# Binder substitutions at an interface with Pseudomonas DinB

Target, damage-inducible protein DinB from Pseudomonas: MCAKNLLHSLYQYKAWSEEALFRCLKAPIAQSFPVEMEKACYWLRHINIVDQLFIARLQGKPEEFDDVVTEQRQDFRQLEEAFTKANQWFVDYTKSVTAAELSDPVAFIFKDGKPGNMTKEQILAHVLSHGLQHRGAVGTILPRDILEGHQDHFTTFLKL

Starting design, a 64-residue minibinder: GLTYQEQFKARNSKASKRKQKQMFPVLLWADMQGLALDPRFIEEHLASLSDEEVKALYKKYITI

Co-folded model of the target and the binder:
């Protein structure tokens, strides 16, 4: 199995997992936990900002964000739509990208001004690991009643 | 009523706007890491730090 096929499968998993999380967050019981919901959405917004930064880097476009976190509250539906849009982009990208392109270097400047260089496949791996780490932490912030039946595991996705 | 972040801003209104902006994500980061009660990261300690010390924590822990 080449890296492209594995990355495509992992991005399908990411899309599935994040869609499932948003379904949990829409359950009526979530209204009983406004502080936990606010904290969770703060970090979900951070995930999406980082996803957007790396999409721009993969496209060779300028980055649209000054900071990787924001005080600006976003409507919950707008946040969900932003996730859906970013995840569709990643799924389509990993479906069409060639194995040769995945080794291409991408030069960029970190927000602290230091130069960076990552291959496209390293960027894609980082987006997956960054998102998974923050989703896991969000899962510990949220009351179990919101997450009832939710299992954010690649093996769970593969059984579908 | 006030959101969690609005309550934070009210408690820390004496700090500069920049320090408030950088303290909040560090405080939430610590909570996410299970460090909410760690003396290095409790709100009172973060409030006692200089603007430059808070900036350093923000750059260290709020990453992409």

The site combines a helical face of the target (Glu38, Lys39, Tyr42, Trp43), a loop running from Asp67 to Arg73, and a pocket around Val50, Phe54 and Phe110. All structures and binding outcomes here are predictions from a modelled interface, not measurements. Each mutant is compared with the parent, the best design at that point.

## The binder's helices and C-terminus

The substitution p.Met32Arg replaces a second-helix methionine resting on target Trp43 and Ala137. Predicted binding shows essentially no change from the parent, which is retained. Arginine keeps that packing, reaches target Ile141 and hydrogen-bonds to His134; the cost of partly burying a charge may offset these gains.

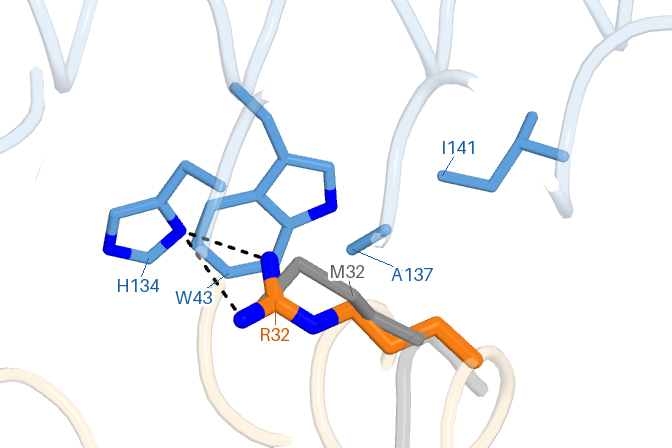
p.Met32Arg beside target Trp43, His134, Ala137 and Ile141, with the old side chain gray, the new one orange and target residues blue. Throughout, dashed lines are the polar contacts of just the one model drawn; the text goes by what most predictions agree on, which may be fewer bonds.

In the fourth helix, p.Tyr58Arg removes a ring that lies against target Val69. This mutant is predicted to bind far worse. It has no reliably modelled pose, and a flexible, charged side chain is probably a poor partner for valine.

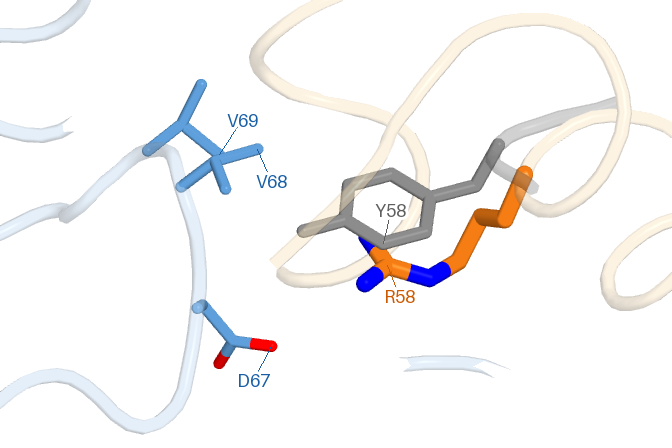
p.Tyr58Arg, overlaid on the parent's pose, near target Asp67, Val68 and Val69.

The next mutant pairs p.Gln5Asn, where the binder's backbone hydrogen-bonds to target Glu38, with p.Met32Arg beside target Trp43. If both are applied, binding is expected to fall sharply. No dependable pose emerges. Since Arg32 alone is neutral, suspicion falls on asparagine, a poor helix former that may unsettle the first helix.

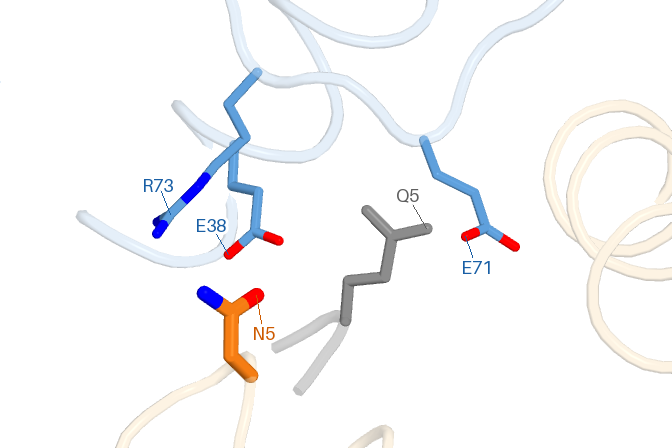
p.Gln5Asn, overlaid on the parent's pose, near target Glu38, Glu71 and Arg73.

At the binder's C-terminus, p.Ile64Glu replaces an isoleucine that packs against target Val50, Phe54, Val68 and Phe110, with a backbone hydrogen bond to His126. The prediction is a large improvement, and this mutant becomes the parent. Glutamate gives up Val50 and Phe54 but forms a salt bridge with target Arg57 and a hydrogen bond to the Lys111 backbone. Binder Tyr58 also gains packing and a hydrogen bond with target Asp67. The pocket's polar rim apparently rewards a negative charge.

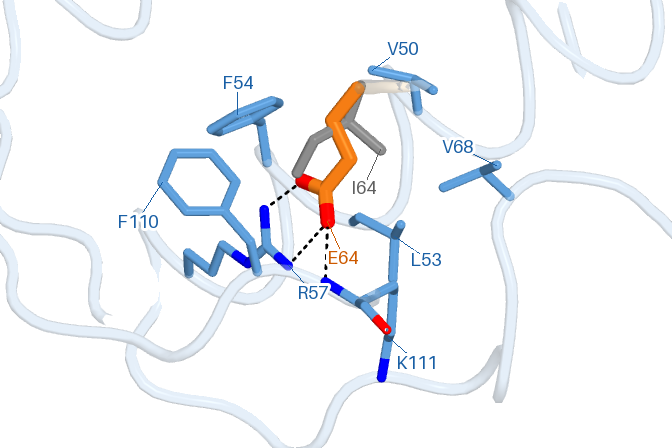
p.Ile64Glu among target Val50, Phe54, Arg57, Val68, Phe110 and Lys111.

## The first helix

Two substitutions come together: p.Glu6Arg, at a residue now only grazing target Arg73, and p.Lys9Tyr, at a lysine salt-bridged to target Glu71. The mutant is predicted to bind far worse. Its placement is uncertain. Repulsion from Arg73 or a poorly accommodated tyrosine could be responsible, but the effects cannot be separated.

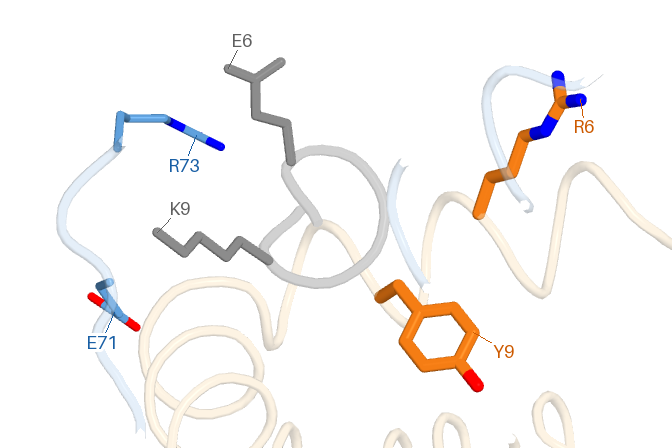
p.Glu6Arg and p.Lys9Tyr, overlaid on the parent's pose, near target Glu71 and Arg73.

Binder Tyr4 lies against target Val35 and Lys39, and its backbone bonds to Glu38. With p.Tyr4Glu, expected binding drops steeply. The model finds no convincing pose, plausibly because the aromatic surface is gone and a new negative charge sits near target Glu38.

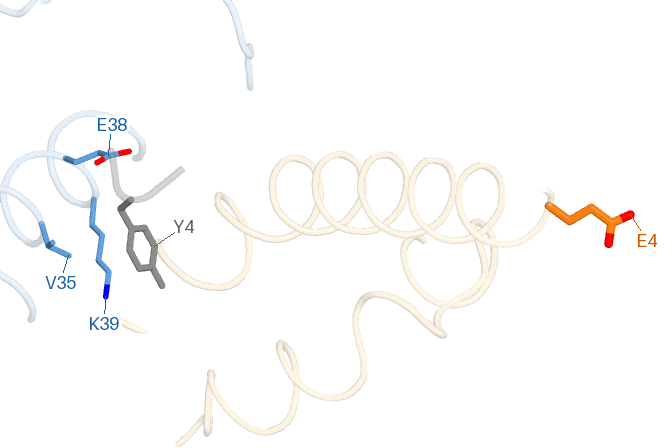
p.Tyr4Glu, overlaid on the parent's pose, near target Val35, Glu38 and Lys39.

## The C-terminal segment and accompanying positions

The substitution p.Glu64Gln neutralizes the side chain paired with target Arg57. The computed result is a large regression. Glutamine, similar in shape, keeps the other contacts and adds target Val50, but loses the salt bridge, which points to charge as the important feature.

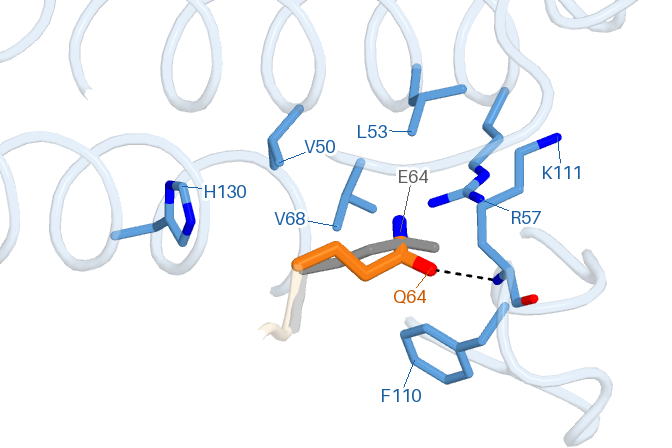
p.Glu64Gln among target Val50, Arg57, Val68, Phe110 and Lys111.

Binder Tyr58 now packs on target Asp67 and Val69 and hydrogen-bonds to Asp67. The p.Tyr58Leu mutant binds far worse, according to the prediction. No pose is well supported. Leucine is hydrophobic but offers neither a flat ring nor a hydroxyl, and either could matter.

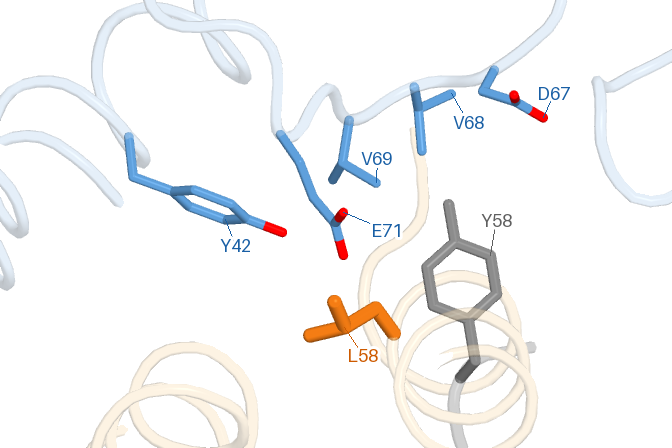
p.Tyr58Leu, overlaid on the parent's pose, near target Asp67, Val68 and Val69.

If p.Glu64Pro replaces the glutamate that engages target Arg57 and Lys111, modelled binding goes down sharply. Only the packing on target Phe110 and the backbone bond to His126 remain. Proline's short, uncharged ring presumably cannot engage the polar rim.

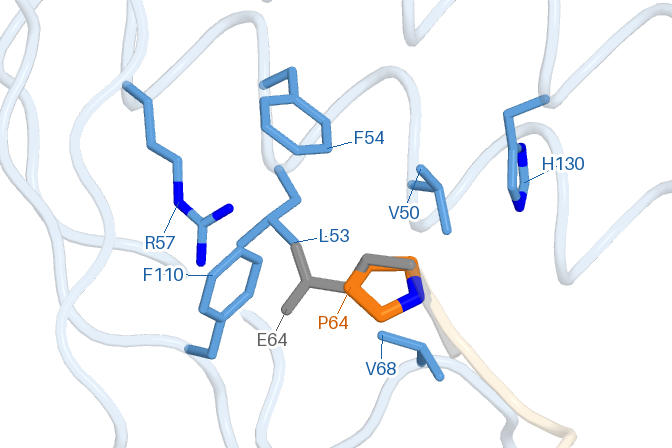
p.Glu64Pro near target Val50, Arg57, Val68 and Phe110.

Another mutant combines p.Lys9Met, at the salt bridge to target Glu71, with p.Tyr58Phe, at the contact with target Asp67 and Val69. Predicted binding falls far below the parent's. The pose is unresolved. Each substitution removes a polar group, and this mutant alone cannot show which loss matters.

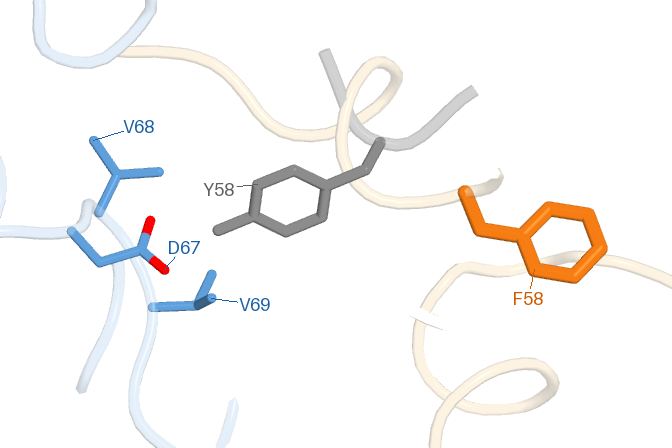
p.Tyr58Phe, overlaid on the parent's pose, near target Asp67, Val68 and Val69.

The substitution p.Phe24Met, at a ring resting on target Tyr42, is joined by p.Glu64Gln, opposite target Arg57. This mutant is expected to bind far worse. Met24 still touches Tyr42, Gln64 hydrogen-bonds to Arg57, and binder Gln5 gains a bond to the target's Glu71 backbone. Because p.Glu64Gln is very unfavorable by itself, the missing charge could account for the result, leaving methionine's effect unknown.

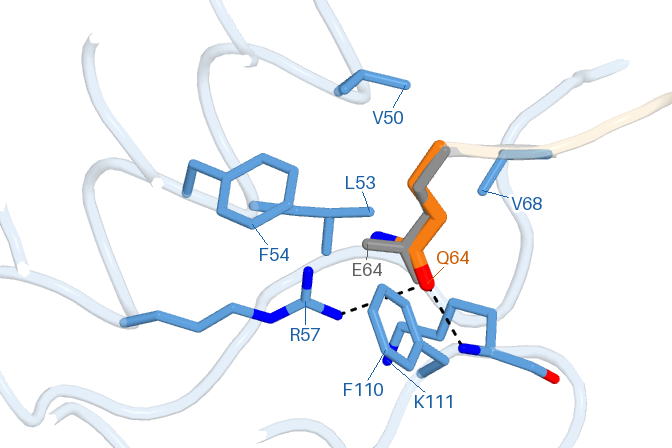
p.Glu64Gln near target Val50, Arg57, Val68, Phe110 and Lys111.

## Contacts with Glu71, Trp43 and the terminal pocket

Binder Gln5 contacts target Glu38 through its backbone. If p.Gln5Leu is applied, predicted binding goes up, and the mutant becomes the parent. Leucine keeps that bond and packs on target Glu71, while binder Lys21 loses its packing there; the backbone of binder Met32 also gains a bond to target Thr140. Leucine may suit both the helix and the nonpolar stem of Glu71, consistent with asparagine's poor showing.

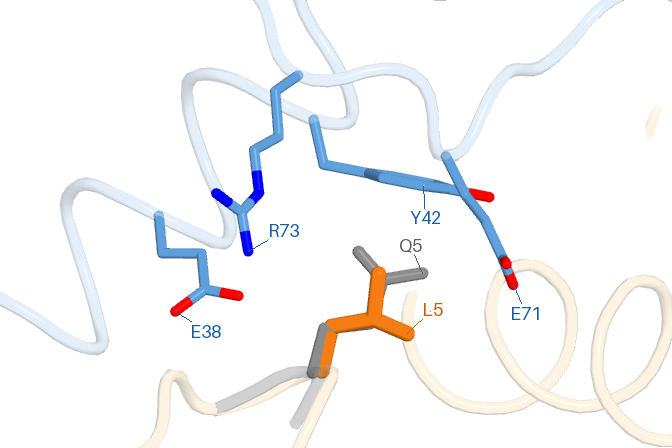
p.Gln5Leu near target Glu38, Tyr42, Glu71 and Arg73.

Next, p.Met32Arg, at a residue now packing on target Trp43, Ala137, Val138 and Ile141, accompanies p.Leu37Lys, in a binder loop with no lasting target contact. The pair is a predicted improvement, and both are carried forward. Arg32 bonds to target His134 while losing Val138 and Thr140, and binder Glu64 gains a backbone bond to target His130. Lys37 stays clear of the target. Arg32 alone was neutral in the starting design, so the gain could reflect Lys37, the changed background or the combination.

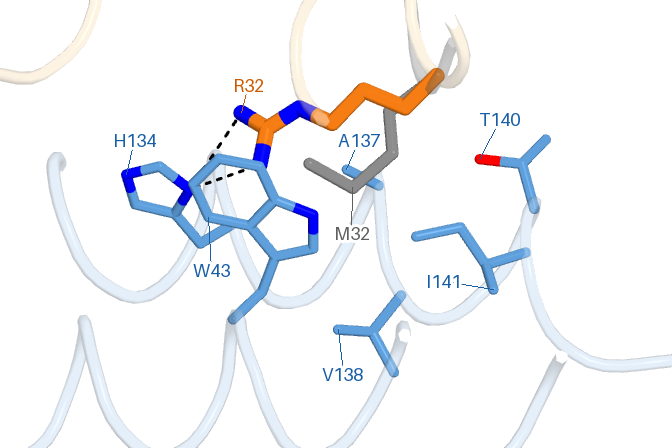
p.Met32Arg near target Trp43, His134, Ala137, Val138, Thr140 and Ile141.

On its own, p.Lys9Met removes the lysine paired with target Glu71. The mutant is predicted to bind about equally, and the parent stays. Methionine only brushes Glu71, while binder Lys21 regains its packing there. This salt bridge seems dispensable, which implicates Phe58 in the earlier double mutant, although the parents differ.

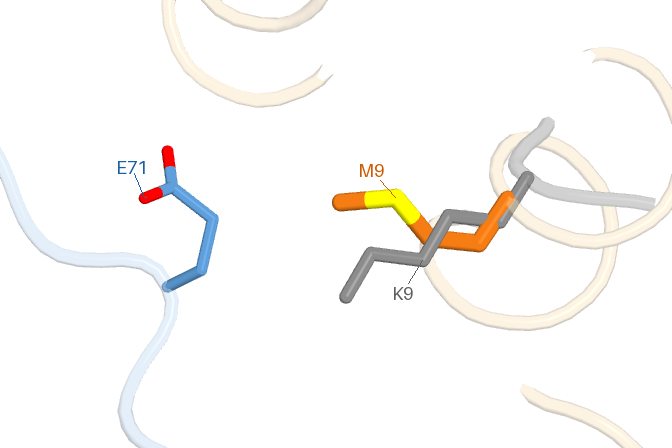
p.Lys9Met beside target Glu71.

Binder Glu64 now touches target Val50 and His130 as well as its earlier partners, including Arg57. If p.Glu64Gln is applied to this parent, expected binding drops steeply. Glutamine makes only faint contact with target Val68 and Phe110, suggesting that the charge helps seat the whole terminus.

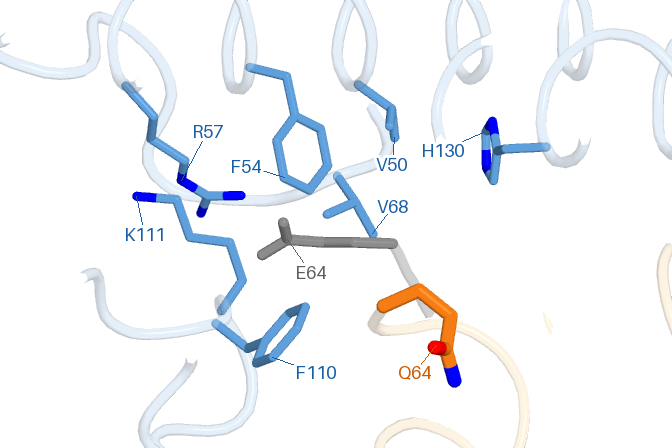
p.Glu64Gln near target Val50, Arg57, Val68, Phe110 and His130.

## The second helix

The substitution p.Arg32Leu replaces the arginine that packs on target Trp43, Ala137 and Ile141 and bonds to His134. The prediction is a regression. Leucine keeps the packing and adds target Val138, but the His134 bond disappears, as does the bond from binder Glu64 to target His130. In this background, a long side chain with a polar tip seems preferable to a short hydrophobic one.

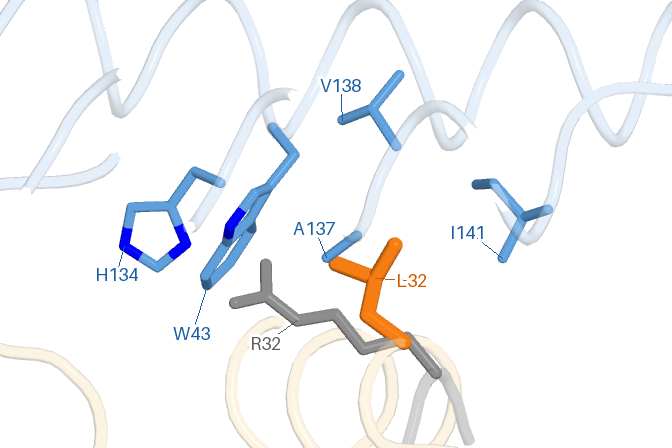
p.Arg32Leu among target Trp43, His134, Ala137, Val138 and Ile141.

Binder Leu28 nestles against target Lys39, Tyr42 and Trp43. The p.Leu28Arg mutant is predicted to bind far worse. Arginine forms a salt bridge with target Glu38 but leaves Lys39, while binder Tyr4 loses its packing and Leu5 its backbone bond. The new ion pair apparently comes at the cost of dislodging the first helix.

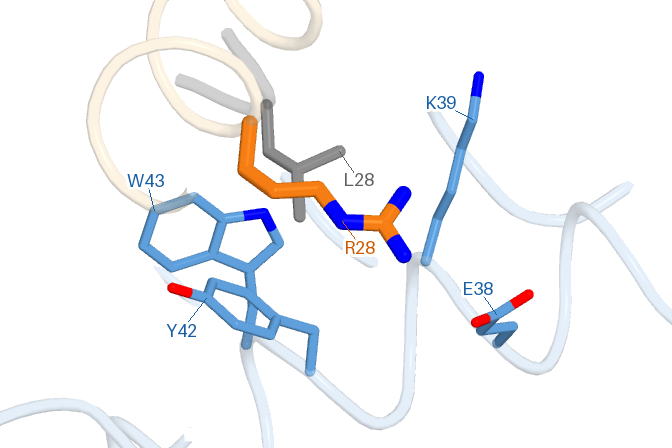
p.Leu28Arg near target Glu38, Lys39, Tyr42 and Trp43.

If p.Phe24Trp enlarges the ring lying on target Tyr42, computed binding goes down. Tryptophan still touches Tyr42, and binder Ile62 gains contact with target Val69, but binder Leu28 loses target Lys39. The added bulk may shift the second helix.

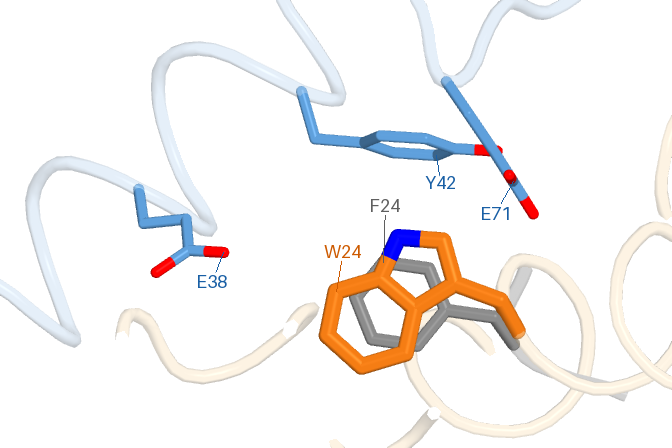
p.Phe24Trp near target Glu38, Tyr42 and Glu71.

## The assembled interface

The best design carries p.Gln5Leu, p.Met32Arg, p.Leu37Lys and p.Ile64Glu. It has a confidently modelled interface and is predicted to bind far better than the starting design.

Final sequence: GLTYLEQFKARNSKASKRKQKQMFPVLLWADRQGLAKDPRFIEEHLASLSDEEVKALYKKYITE

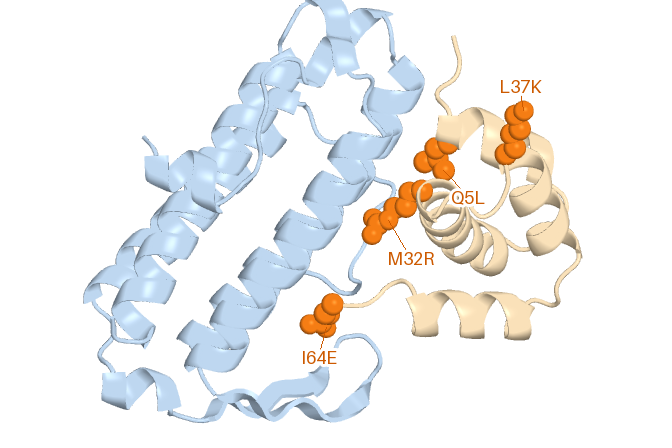
The final complex, with the target pale blue, the binder pale orange and side chains that differ from the start as orange spheres.

The predictions favor a binder that covers the target's Tyr42 and Trp43 face with fitted hydrophobic side chains, particularly Leu28 and Phe24. Pro25, Trp29 and the Asp31 salt bridge to target Lys39 also sit here, but are untested. In the binder's first helix, they favor Tyr4 against target Val35 and Lys39 and Leu5 against target Glu71, while position 9 tolerates methionine. Binder position 32 suits arginine reaching target His134, at least alongside Lys37.

At the binder's other end, the predictions favor tyrosine at 58, beside target Asp67 and Val69, and glutamate at 64, paired with target Arg57. They argue against neutralizing Glu64, replacing Tyr58, putting glutamate at 4 or arginine at 28, enlarging Phe24 and, less certainly, placing asparagine at 5.